Nanobody variants against a DNA polymerase beta domain protein

The target was a DNA polymerase beta domain protein region from Methanomicrobiaceae. Its site consisted mainly of a helical stretch rich in lysine and arginine, with hydrophobic side chains along it and in the neighbouring strand and C-terminal tail.

Target sequence: MYQMCRINIEESEGSFESLKLEIKRLAGKIRLRWNVERIILYGSVARGDYNEASDVDLLVVADFKERFHKRPGEIMEMTELPVEAICYTKEEFGEMLKRQNSFVCTILDEGILI

Starting nanobody: DVQLVESGGGLVQAGGSLRLSCAASGFTVNVYEMYWGRQAPGKGREWVSEIRAGNDRTAYASSVKGRFTISRDNAKNTLYLQMNNLKPEDTALYYCAKLDEVGFAVYVSWGQGTQVTVSS

Predicted starting complex, target first:
């Protein structure tokens, strides 16, 4: 059973360093599980304007064998962070780039590689 | 040079126990996030356990929780995985991994692995 946790913001500087560490731990687990081309942190956490209701937004490009909609669930099991993951194979991501998908382009412009 | 060398694998009957070792060199094991992972034949890799830098806070995959224990001996610069009540589905190549980071970027270094085979 998954339990979605809120981001702790009570001590902003210390809380942000703790959040960064948890995100790095998650990235490590993702890299252990799949052959990862890239992981990009985006959204409010990446911009630094997050609050307790914010998700941790990740774009993960890796060698997924699972169907698209099944992929985020496994990542959510790896962490107590409120993760919202978008997971593409290399081929799927390449198609989004070729079509100049605005969502993907924005993530590439504004996201943080992890 | 960073090296991770796993040992302690072997053939064991179901219900048995085994302790894996991961000898580390080129870095101090208690300074880094350390992991155990495994890969069964024909299957994807699986995260098994972690132990956090500086403290001994640990976490486990649901499939092994209550049966496996990660620990480290800082004097020997060695990571351990104690495996109890082994099941045939625990059969896999087990490897330790070191989490490294540069800024926000995360890298994982792996050992060669040690084979664990659990027979019925």
């Amino acid at each position: 059973m998954y339990q979605m946790c809120r981001i702790n913001i009570e001590e902003s500087e210390g809380s942000f360093e703790s959040l960064k560490l948890e995100i790095k731990r998650l990235a490590g687990k993702i890299r252990l599980r799949w052959n990862v081309e890239r992981i990009i942190l985006y959204g409010s956490v990446a911009r630094g304007d997050y609050n307790e209701a914010s998700d941790v937004d990740l774009l993960v490009v890796a060698d997924f064998k699972e169907r698209f909609h099944k992929r985020p669930g496994e990542i959510m099991e790896m962490t107590e962070l409120p993760v919202e993951a978008i997971c593409y194979t290399k081929e799927e991501f390449g198609e989004m780039l070729k079509r100049q998908n605005s969502f993907v382009c924005t993530i590439l412009d504004e996201g943080i590689l992890i | 040079d960073v090296q991770l060398v796993e040992s302690g694998g072997g053939l064991v009957q179901a219900g048995g126990s085994l302790r894996l070792s991961c000898a580390a060199s080129g870095f101090t094991v208690n300074v880094y996030e350390m992991y155990w992972g495994r890969q069964a034949p024909g299957k994807g890799r699986e995260w098994v356990s972690e132990i956090r830098a500086g403290n001994d806070r640990t976490a486990y995959a649901s499939s092994v929780k209550g049966r496996f224990t990660i620990s480290r001996d800082n004097a020997k610069n060695t990571l351990y995985l104690q495996m109890n009540n082994l099941k045939p589905e625990d059969t896999a190549l087990y490897y330790c991994a070191k989490l490294d980071e540069v800024g926000f970027a995360v890298y994982v270094s792996w050992g060669q692995g040690t084979q664990v085979t659990v027979s019925s």

All structures and binding effects described here were computed rather than measured. Numbering is sequential along each chain, with no antibody scheme, and every change was made in the binder.

In the starting model, binder E33, E50 and E101 formed salt bridges with target R25, K29 and K24, respectively. Binder Y35, R45, W47, V108 and W110 surrounded target L32, while F104 in the binder's CDR3 lay against target K20, K24, L41, I112 and I114. This design was the first running best.

Trial 1, Y35N+L99G, gave a large predicted loss. Y35 in CDR1 had hydrogen bonded to the backbone of target R25 and covered target G28 and L32, while L99 in CDR3 had only grazed the helix. The variant could not be placed reliably on the target. Shrinking both side chains may have hollowed out the binding face, and the pair was dropped.

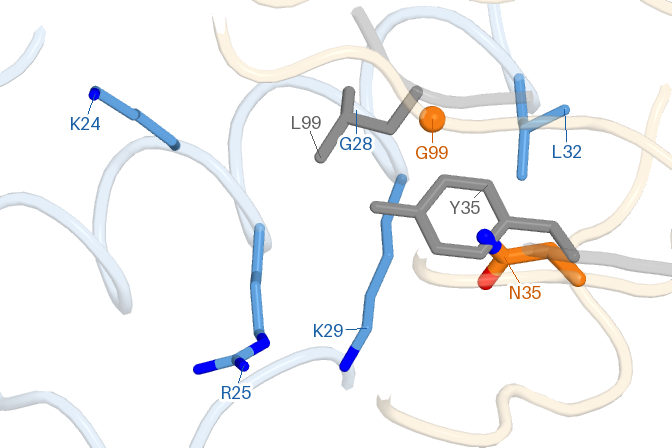
Y35N+L99G is shown with target K24, R25, G28, K29 and L32, with old side chains gray, new ones orange and target residues blue. These views use one predicted model apiece and draw its polar contacts as dashes; a bond that most other predictions lack is treated as absent in the text.

In trial 2, A105I+V108F, predicted affinity fell far below the running best. In CDR3, A105 had brushed target L113 and I114, and V108 had rested against target L32. No dependable binding arrangement emerged. Both replacements were bulkier, so crowding was a plausible cause, though it could not be assigned to either position.

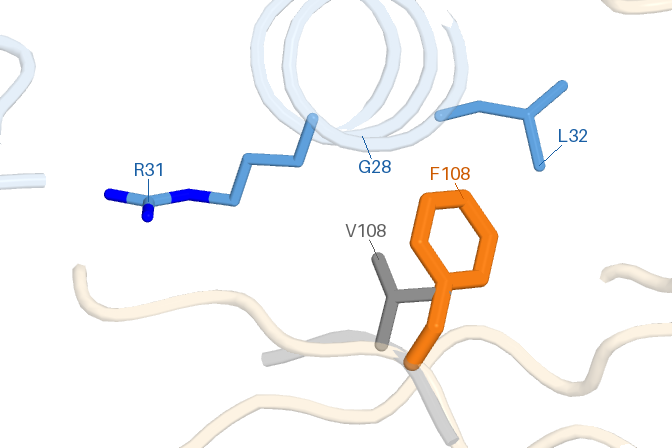
V108F is shown with target G28, R31 and L32.

Trial 3, E50F+E101D, was predicted to be very harmful. Binder E50 in CDR2 and E101 in CDR3 had formed salt bridges with target K29 and K24, and the variant's placement was too uncertain to show what replaced them. Phenylalanine removed a charge whereas aspartate kept one, making E50F the likelier cause on chemical grounds.

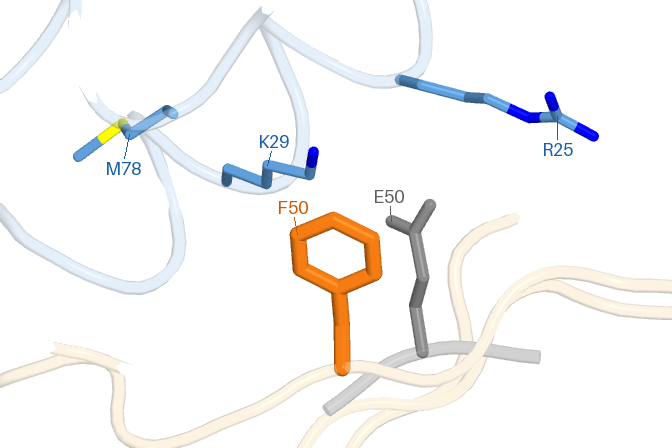
E50F is shown with target R25, K29 and M78.

Trial 4, F104V+V106E, brought a large predicted loss. Binder F104 had covered the hydrophobic patch around target L41, and binder V106 had met target K24 and A27 while its backbone hydrogen bonded to target R31. The variant yielded no trustworthy complex. Losing the ring and putting a charge into a nonpolar contact could each have contributed. The starting design remained the running best.

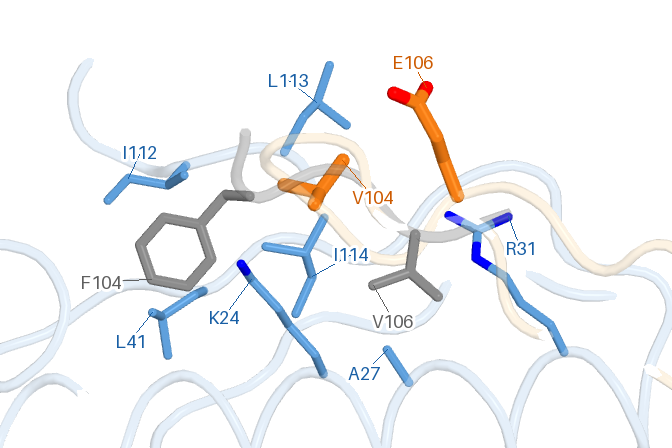
F104V+V106E is laid onto the earlier design's pose, beside target K24, A27, R31, L41 and I112 to I114.

Trial 5, R57Y+E101D, produced a predicted gain and became the running best. Binder D101 kept the salt bridge to target K24 with a shorter side chain, and neither residue at CDR2 position 57 made a consistent contact. Binder Y35 lost its hold on target R25 and G28, and binder W47 left target L32, so the contacts did not explain the gain. Removing a positive charge near a basic surface may have helped.

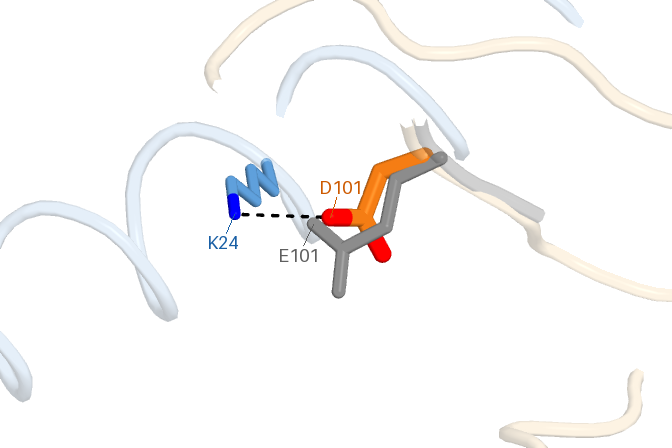
E101D is shown with target K24.

With R52G in trial 6, predicted affinity rose, and the change was carried forward. R52 in CDR2 had paired with target E22 in the starting design, but in the running best it only pressed against the like-charged target R25. Glycine scarcely reached that residue, probably relieving repulsion and crowding. Binder Y35 regained its contacts with target R25 and G28, and binder E33 now met target L21.

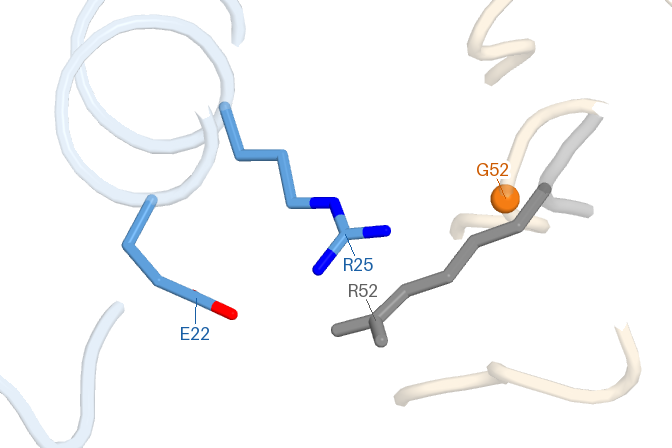
R52G is shown with target E22 and R25.

Trial 7, Y57S+D101E, was predicted to be very harmful and was not kept. By this stage binder Y57 lay against target R25, which serine could only skim. Binder E101 preserved the salt bridge with target K24, although binder F104 lost contact with target I23. An aromatic ring is a good partner for arginine, so its removal seemed the likelier cause.

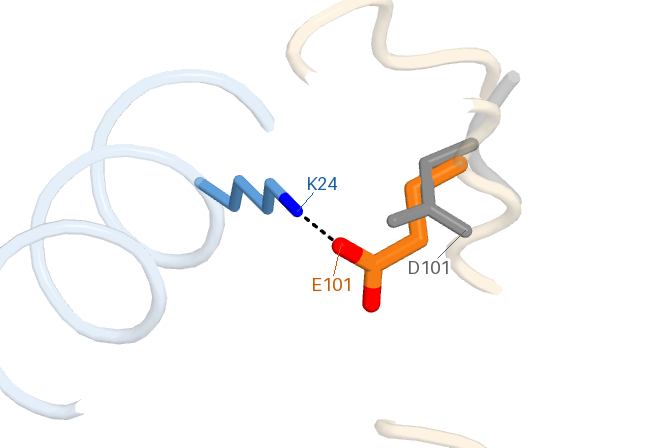
D101E is shown with target K24.

Trial 8, E33Y, gave a predicted loss against the running best. Tyrosine at this CDR1 position still contacted target L21 and R25, but could not form the glutamate's salt bridge to the arginine. Binder E50 picked up a bridge to target R25, apparently without making up the difference. This suggested that charge mattered at position 33 beyond simply filling space.

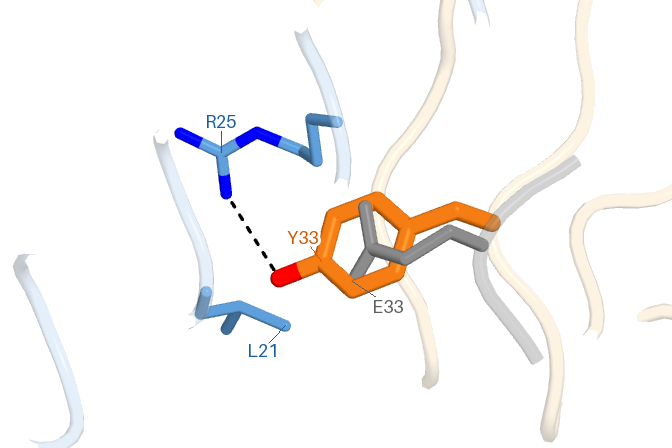
E33Y is shown with target L21 and R25.

In trial 9, Y35L, predicted affinity fell, and the tyrosine stayed. Leucine retained contact with target L32 but gave up target G28 and K29 and the hydrogen bond to the R25 backbone. Binder R45 and F104 also lost contacts, while binder E50 and Y95 gained some. Hydrophobicity alone seemed a poor substitute for a broad ring tipped with a hydroxyl.

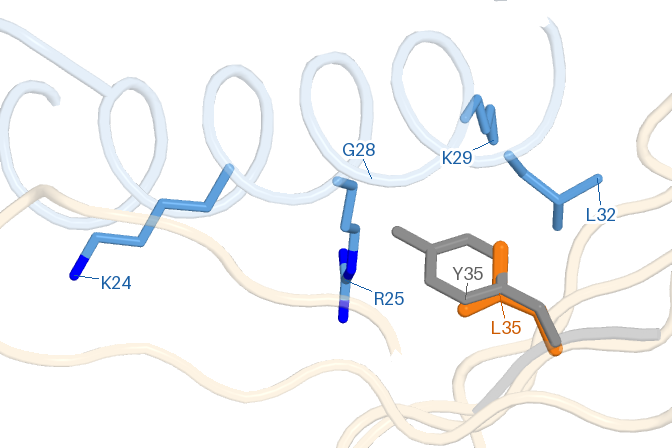
Y35L is shown with target K24, R25, G28, K29 and L32.

Trial 10, L99W+D101W, led to a large predicted loss and was discarded. Binder L99 had sat at the edge of contact with target K24, R25 and G28, and binder D101 had paired with target K24. The variant found no convincing position. The salt bridge was no longer possible, and two tryptophans may have been too large to fit against the helix.

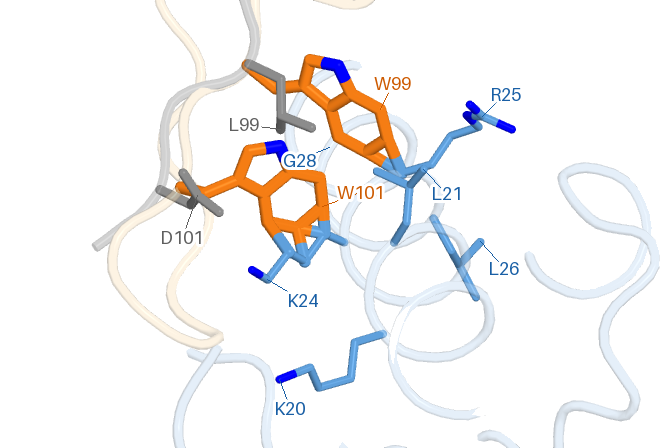
L99W+D101W is shown with target K20, L21, K24, R25, L26 and G28.

Trial 11, E50F+A105I, sent predicted affinity far below the running best. Binder I105 made fuller contact with target L113 and I114, and binder F50 lay against target R25 and K29, but the salt bridge to K29 was gone. Binder E33 also lost target L21, and binder Y35 lost target G28 and its hydrogen bond. The added nonpolar contact apparently did not compensate.

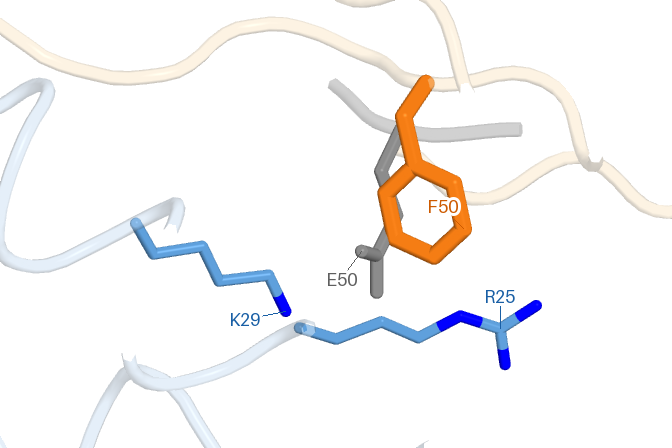
E50F is shown with target R25 and K29.

Trial 12, E50F+V102E, was likewise predicted to be very harmful and was set aside. CDR3 position 102 had no lasting contact with either side chain. Binder F50 again gave up the salt bridge to target K29, with the same losses at binder E33 and Y35. The repeated pattern pointed to E50F, although that change was never tested alone.

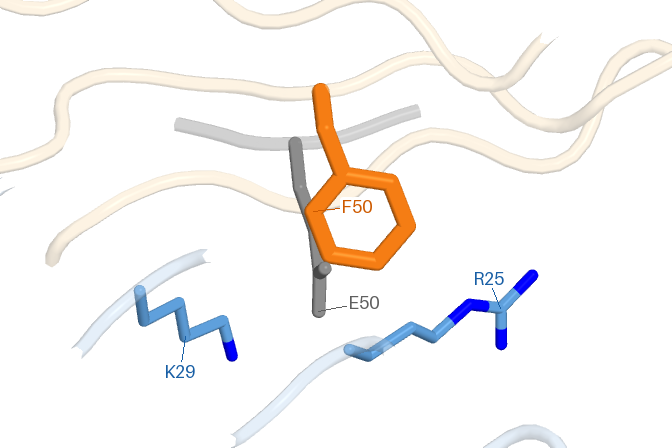
Target R25 and K29 are drawn beside E50F.

Trial 13, Y57W+F104L, resulted in a predicted loss and was not retained. Binder W57 contacted target R25 as tyrosine had. Binder L104 still reached target K20 and I112, but no longer I23, K24, L41 or I114. Poorer filling of that patch was the most visible explanation, though a cost from the tryptophan could not be excluded.

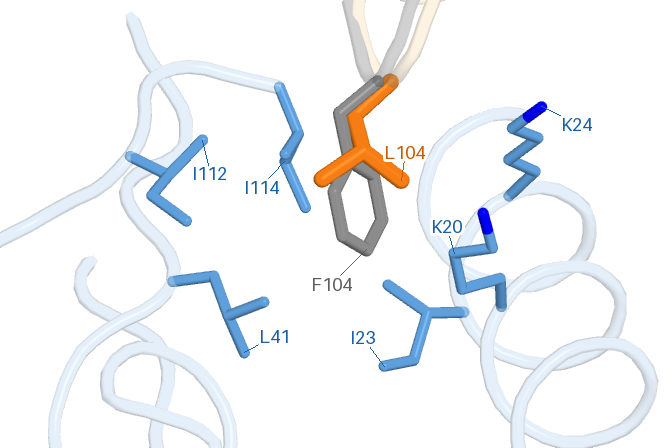
F104L is shown with target K20, I23, K24, L41, I112 and I114.

In trial 14, L99E+A105V, predicted affinity fell steeply. Binder L99 and A105 had made only glancing contact with the target's helix and tail, respectively, and the new complex was too uncertain to interpret. Glutamate may have been buried without a partner, or valine may have crowded the tail. Neither change was kept.

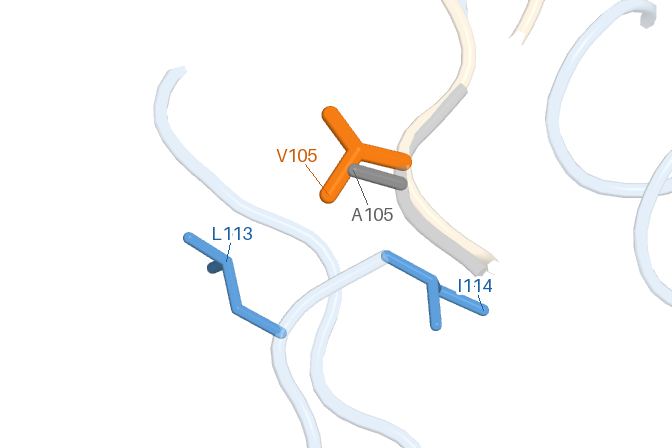
A105V is shown with target L113 and I114.

Trial 15, G103Q+V106D, gave a large predicted loss, leaving the running best unchanged. The backbones of binder G103 and V106 had hydrogen bonded to target K24 and R31, and the variant had no reliable fit. CDR3 may need glycine's flexibility to make its turn, and aspartate would be a poor match for valine's nonpolar contact with target A27.

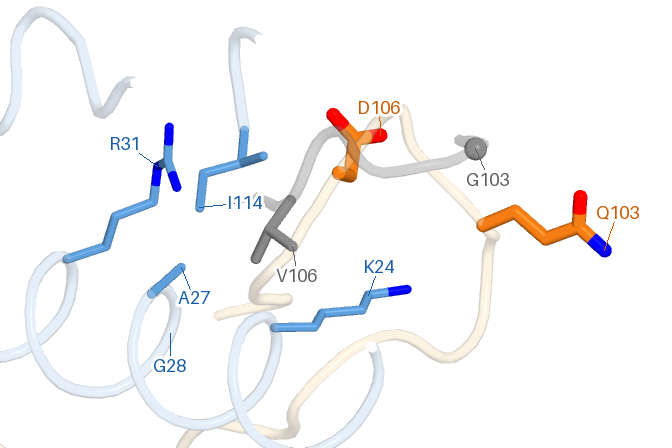
G103Q+V106D is shown with target K24, A27, G28, R31 and I114.

Trial 16, N55S+Y107D, was predicted to be helpful, and both changes entered the running best. In CDR2, N55 had grazed target R25, whereas S55 made no regular contact. In CDR3, Y107 had lacked a stable contact, and D107 just reached target R31. These marginal contacts explained little, though extra negative charge near the basic helix may have been favorable.

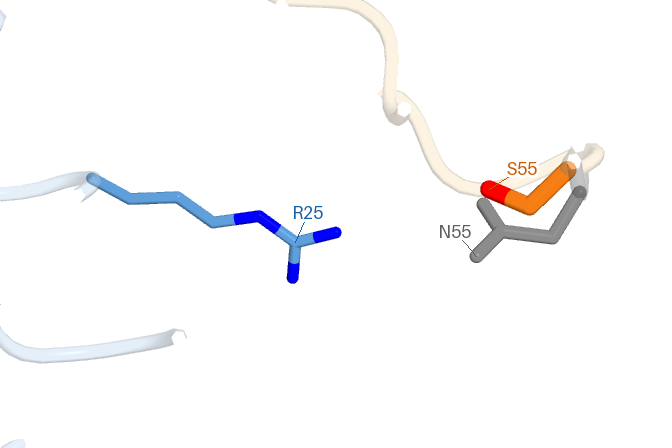
N55S is shown with target R25.

Trial 17, V31D+D101E, left predicted affinity about unchanged and was not carried forward. CDR1 position 31 made no persistent contact before or after. Binder E101 maintained the salt bridge to target K24, and binder A105 settled against target I114. Either acid therefore seemed acceptable at 101, which suggested that position 57 had driven the outcomes of trials 5 and 7.

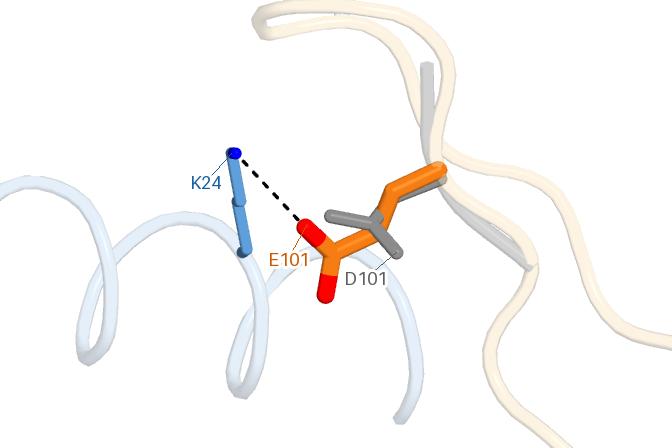
Target K24 is drawn beside D101E.

The overall best was the design from trial 16, carrying R52G+N55S+R57Y+E101D+Y107D. It showed a large predicted gain over the start, and its interface was modelled with confidence.

Final nanobody: DVQLVESGGGLVQAGGSLRLSCAASGFTVNVYEMYWGRQAPGKGREWVSEIGAGSDYTAYASSVKGRFTISRDNAKNTLYLQMNNLKPEDTALYYCAKLDDVGFAVDVSWGQGTQVTVSS

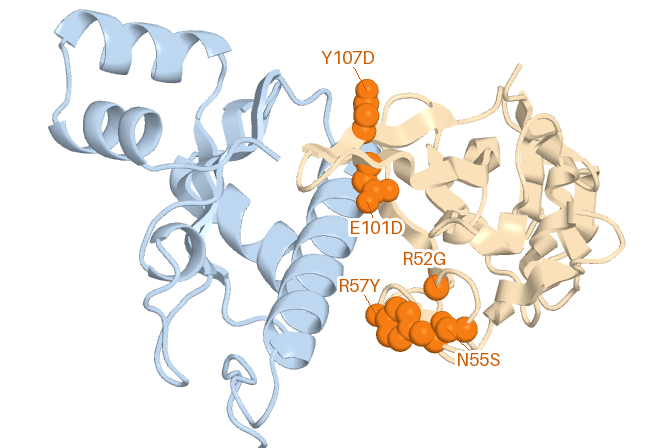
The whole final complex is shown with the target pale blue, the binder pale orange and side chains that differ from the start as orange spheres.

The predictions favor a binder that meets this basic helix with well-placed acids: E33 for target R25, E50 for target K29, and aspartate or glutamate at 101 for target K24. Near target R25, they prefer glycine to arginine at binder position 52 and appear to favor tyrosine at 57. The best design also had serine at 55 and aspartate at 107, both at the margin and tested only together.

For close packing, the predictions favor binder Y35, with its hydrogen bond to the helix backbone, and F104 across target I23, L41, I112 and I114. Binder G103 and V106 supply backbone hydrogen bonds, and V108 joins the framework residues R45, W47 and W110 around target L32, although those three were never varied. The changes to avoid are aromatics in place of the salt-bridging acids and smaller side chains at 35 or 104. On the weaker evidence of paired changes, the predictions also argue against replacing L99 or G103, adding bulk at 105 or 108, and putting an acid at 106, even opposite so positive a surface.